# Reading an antibody interface on VIN3-like protein 2

The target, from Arabidopsis thaliana VIN3-like protein 2: GGTESGLEHCVKIIRQLECSGHIDKNFAQDFLTWYSLRATSQEIRVVKDFIDTFIDDPMALAEQLIDTFDDRVSIKR

The starting antibody Fv, numbered sequentially along each chain: VH: EVQLQESGAELVRPGTSVKMSCKAAGYTSDDYYMGWVKQRPGHGLEWIGDISMEFGHANYNEKFKGKATLTADTSSSTAYMQLSSLTSEDSALYYCAREDFITPRALDYWGQGTLVTVSA VL: DIVMTQSPASLSASVGETVTITCRASENVYPYLTWYQQKQGKSPQLLVYNADMLAEGVPSRFSGSGSGTQFSLKINSLQPEDFGSYYCQHDYGYSSTFGTGTKLEIK

The site spans helical target residues from V11 to S36, plus loop residues I75, K76 and R77. Every structure and every gain or loss in binding here is a computational prediction, unchecked by measurement.

## CDR-H2 and CDR-L3

Round 1 combines VH S29F/S52H with VL Y94S and ranks far higher than the start, which has no reliable pose. VH H52 now rests against target R15 and C19, while VH F29 and VL S94 make no lasting contact. The histidine may help seat the antibody, but its share cannot be separated. This becomes the current lead.

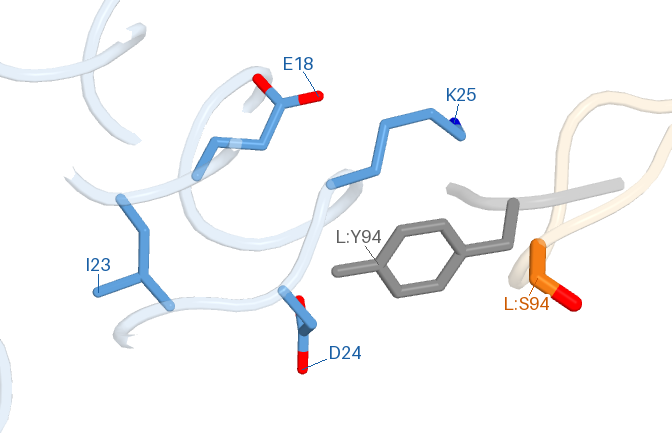
VL Y94S near target E18, I23, D24 and K25, with the old side chain gray, the new orange and the target blue. The close-ups each come from a single predicted structure, whose polar contacts are dashed; a bond that most other predictions lack is treated as absent in the text.

Round 2 tries VL Y92R, and predicted affinity is much lower. The pose becomes uncertain, although the tyrosine only grazed target N26 and K76. Such light contacts explain little, though repulsion from K76 is possible.

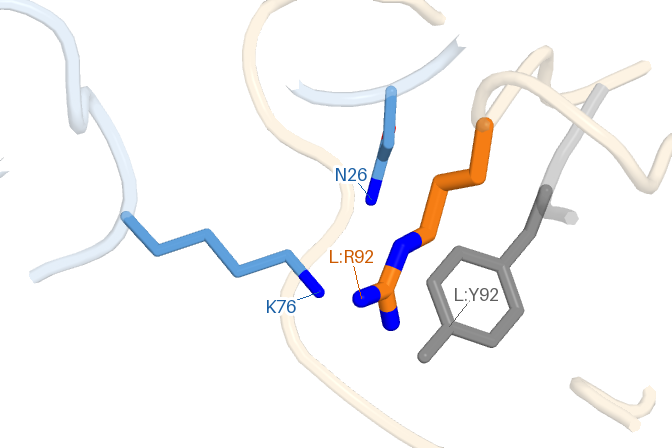
VL Y92R with target N26 and K76.

## CDR-H3 and CDR-L1

Round 3, VH T103I/P104A/A106K, comes out ahead in the prediction. I103 keeps threonine's contact with target Q29, using a more hydrophobic side chain. A104 lies against target K25, where proline met R15 and Q29, and position 106 stays out of contact. Better loop fit is plausible, and all three swaps carry forward.

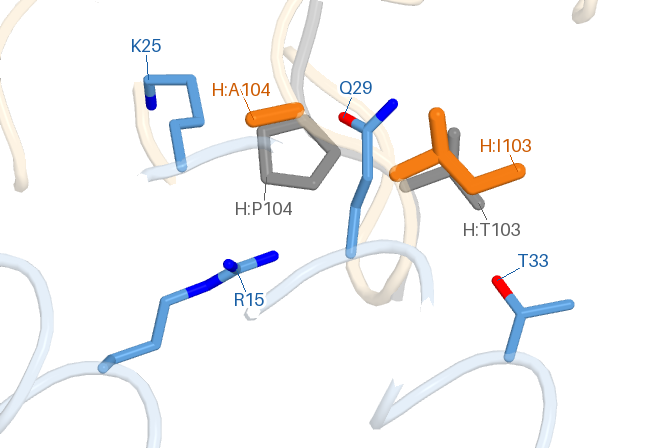
VH P104A/T103I with target R15, K25, Q29 and T33.

Round 4 pairs VH N59W with VL Y32I and ranks far lower, with no dependable pose. VH N59 only brushed target K25, but VL Y32 lay against target N26, D30, I75 and K76 and hydrogen-bonded to D30. Isoleucine lacks both ring and hydroxyl, making it the likelier cause.

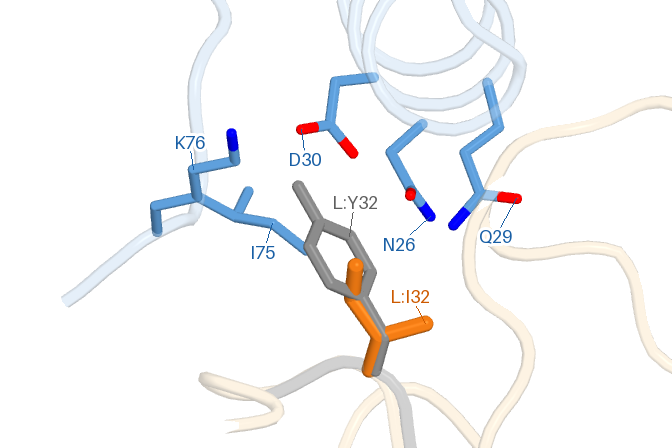
VL Y32I laid onto the earlier pose, with target N26, Q29, D30, I75 and K76.

In round 5, VH E54T with VL Y30F/Y32S falls far behind in the prediction, again without a settled pose. Threonine cannot form VH E54's salt bridge to target K12, and serine is too small to cover VL Y32's patch. VL Y30F keeps a ring that could still meet target K76.

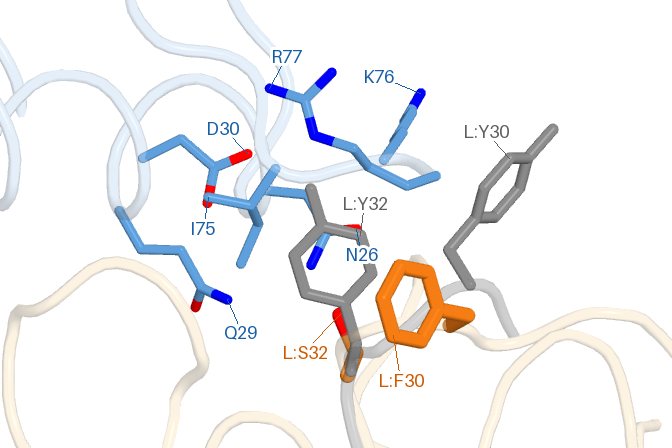
VL Y32S/Y30F laid onto the earlier pose, with target N26, Q29, D30, I75, K76 and R77.

## Around target R15 and K25

Round 6 makes VH F55N/F101K and VL G93N, and ranks much lower, with no clear pose. VH F55 covered target R15, Q16 and C19. VH F101 touched target E8 and V11, and its backbone bonded to R15, as VL G93's did to target N26. Lost ring packing or crowding at the glycine could be responsible.

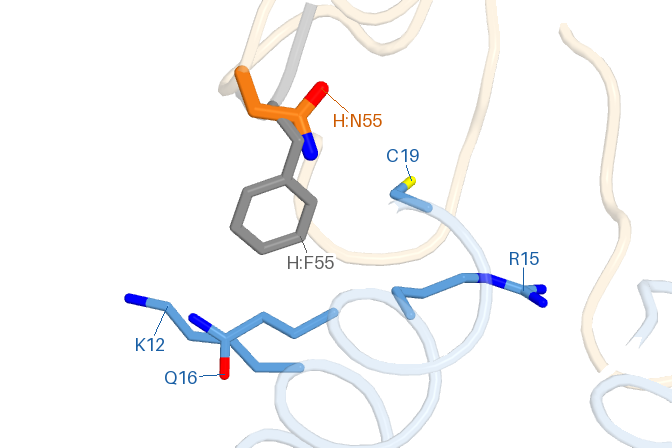
VH F55N laid onto the earlier pose, with target K12, R15, Q16 and C19.

With VH R105G in round 7, predicted affinity is higher. Arginine pressed a positive charge against target K25, so glycine, which makes no lasting contact, probably relieves repulsion. Target K12 trades its salt bridge from VH E54 to VH D31, and VH I102 gains target V11, while VH H57 and VL Y30 lose contacts. This is the new current lead.

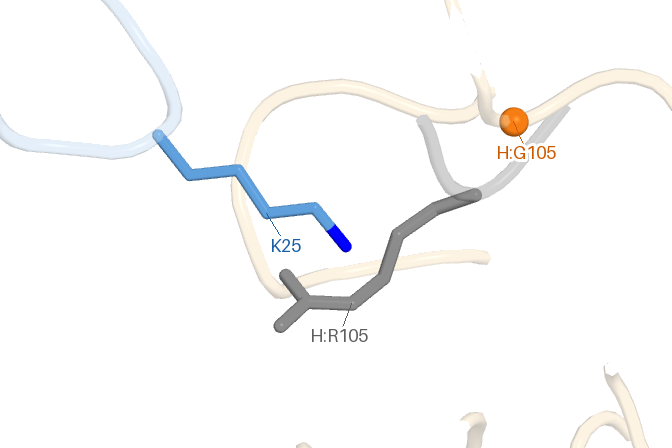
VH R105G with target K25.

Round 8, VH D31I with VL D91R/G93T, ranks far lower. VH I31 touches target E8 and K12, shedding an unfavorable charge near E8 but also the K12 salt bridge. Both VL positions keep backbone bonds to target Q29, though T93 loses the one to N26. VH Y33 lets go of target E18 and K25, so the cost may be spread widely.

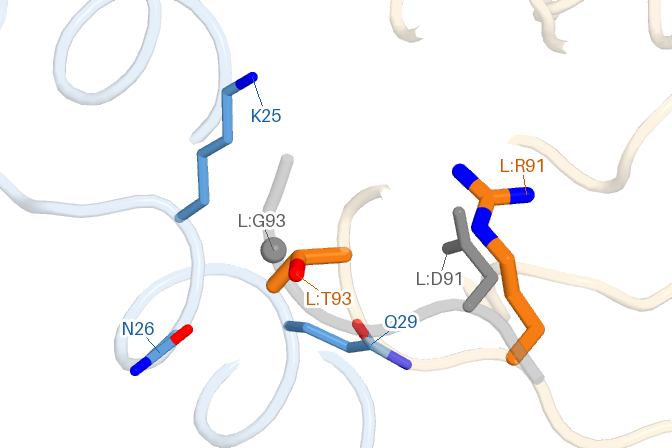
VL G93T/D91R with target K25, N26 and Q29.

Round 9 tests VH D50R, which comes out far behind in the prediction and has no reliable pose. Aspartate formed a salt bridge with target K25. Arginine likely turns that attraction into repulsion and adds bulk.

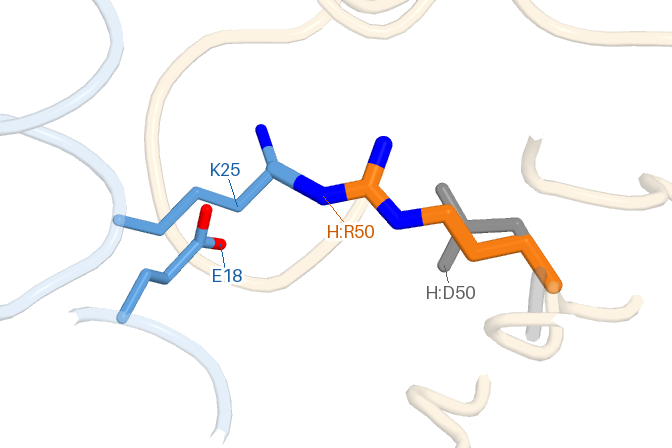
VH D50R laid out with target E18 and K25.

For round 10, VH F101K with VL D91N, the design ranks higher. VH K101 keeps target V11 and the backbone bond to R15, but leaves E8 and K12. The backbone bond at VL 91 moves from target Q29 to N26. As the pose shifts, VH E99 pairs with target K25, VH E54 regains K12 and VH H57 bonds to C19's backbone, perhaps outweighing contacts lost elsewhere. Both swaps join the current lead, which suggests F101K alone does not explain round 6.

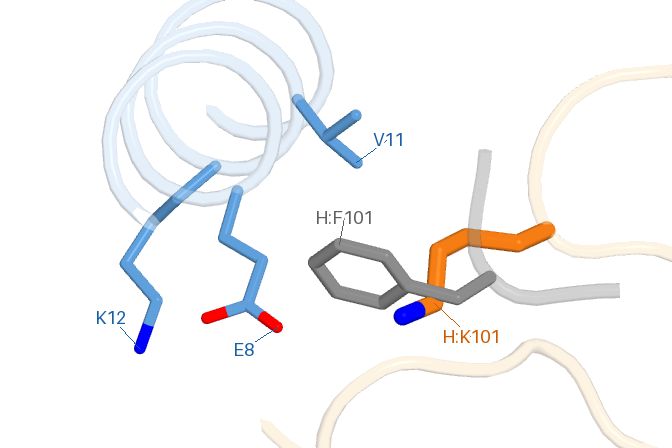
VH F101K with target E8, V11 and K12.

## The aromatic contacts of VH and VL

Round 11 brings VH E54Y and VL Y30E/Y32H, and predicted affinity is far lower. VH 54 loses target K12, VL 30 loses target K76, and the smaller VL H32 merely skims target Q29. VL Y92 picks up target N26 and D30, apparently too little compensation.

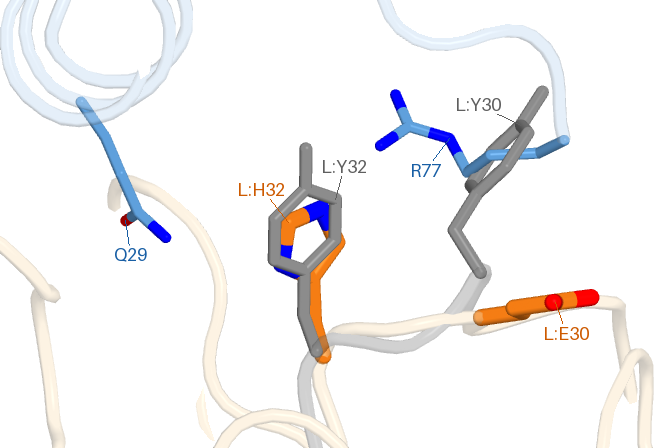
VL Y32H/Y30E near target Q29 and R77, with the old binder laid onto the new pose.

Round 12, VH F55A with VL N50L/G93D, ranks far lower and yields no trustworthy pose. Alanine cannot cover target R15, Q16 and C19 as the ring did. Leucine cannot supply VL N50's side-chain hydrogen bond to target Q29, and aspartate may crowd VL G93's place beside target N26.

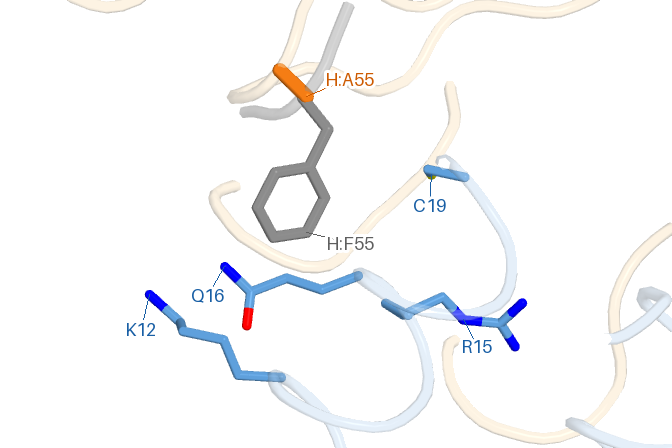
VH F55A laid onto the earlier pose, with target K12, R15, Q16 and C19.

Round 13 makes VH Y33F/F55Y/I102V and lands well behind in the prediction, by a large margin. Without its hydroxyl, F33 loses the hydrogen bond to target E18, and it also leaves K25. Y55 slips off target R15. The shorter V102 keeps only target L32, losing Q29, T33 and the backbone bond to R15. Small chemical changes seem to add up.

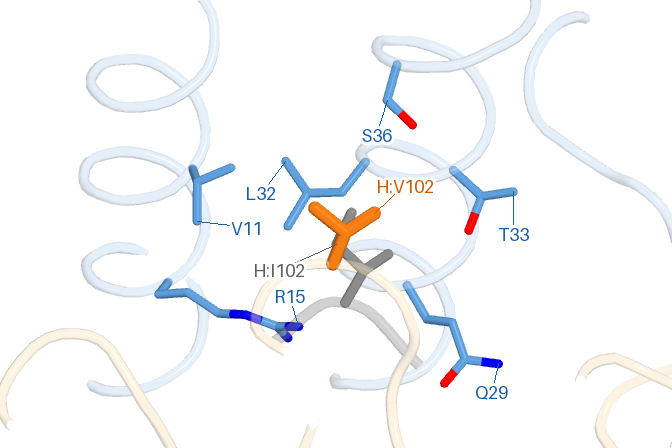
VH I102V with target V11, R15, Q29, L32, T33 and S36.

In round 14, VH I103Y with VL Y32D/N50Q ranks much lower. VH Y103 meets target T33 instead of Q29, and VL Q50 gives up target Q29 and I75. VL D32 forms a salt bridge with target K76 but sits near the like-charged D30, probably a poor exchange for tyrosine's broad contact.

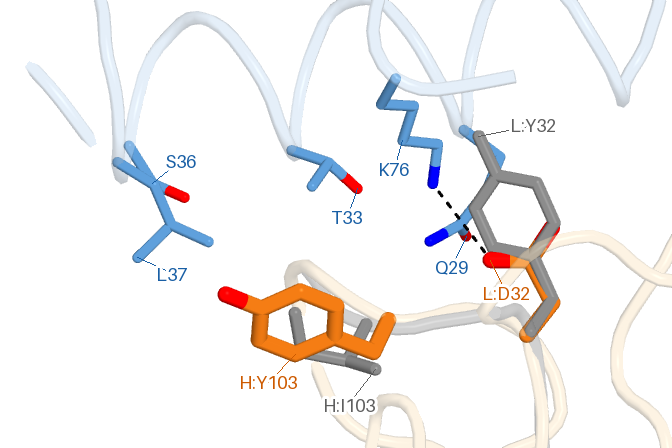
VL Y32D and VH I103Y near target Q29, T33, S36, L37 and K76, with the old binder laid onto the new pose.

Round 15 pairs VH F55Y with VL Y32R, and predicted affinity is much lower. VH Y55 keeps phenylalanine's partners. VL R32 bonds to target N26 and forms a salt bridge with D30, but leaves I75 and K76, while VH I102 and I103 lose target Q29. Matching charge apparently does not replace packing.

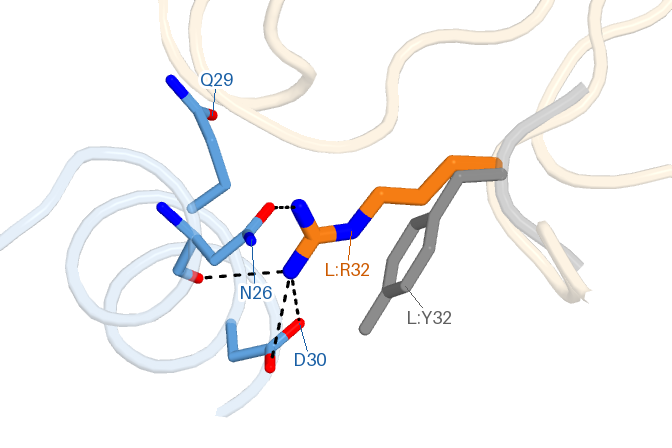
VL Y32R near target N26, Q29 and D30, with the old binder laid onto the new pose.

## What the target asks of a binder

The best design comes from round 10, ranks far above the start and has a confidently predicted interface. It carries VH S29F/S52H/F101K/T103I/P104A/R105G/A106K and VL D91N/Y94S.

Its sequence: VH: EVQLQESGAELVRPGTSVKMSCKAAGYTFDDYYMGWVKQRPGHGLEWIGDIHMEFGHANYNEKFKGKATLTADTSSSTAYMQLSSLTSEDSALYYCAREDKIIAGKLDYWGQGTLVTVSA VL: DIVMTQSPASLSASVGETVTITCRASENVYPYLTWYQQKQGKSPQLLVYNADMLAEGVPSRFSGSGSGTQFSLKINSLQPEDFGSYYCQHNYGSSSTFGTGTKLEIK

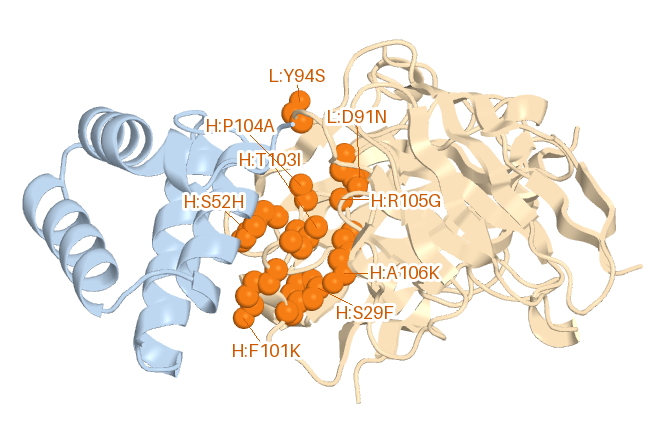
The final complex, target pale blue and binder pale orange, with side chains that differ from the start as orange spheres.

The predictions favor acidic partners for target K25, at VH D50 and E99, and no arginine at VH 50 or 105. Both arginine comparisons rest on single swaps, as does the warning against VL Y92R. Target K12 and R77 also meet acids, VH E54 and VL D52.

The remaining preferences are less certain, since those swaps came in groups. The modelled interface uses VH H52 and F55 against target R15 and C19, VH Y33's hydroxyl for target E18, and isoleucines at VH 102 and 103 along the target's Q29–T33 stretch. In VL, the predictions favor N50 beside target Q29, a small G93 beside target N26, and Y32 spanning target D30, I75 and K76. Avoid trading these rings for small or charged side chains: every variant replacing VL Y32 or VH F55 ranks far lower, even when it gains a salt bridge.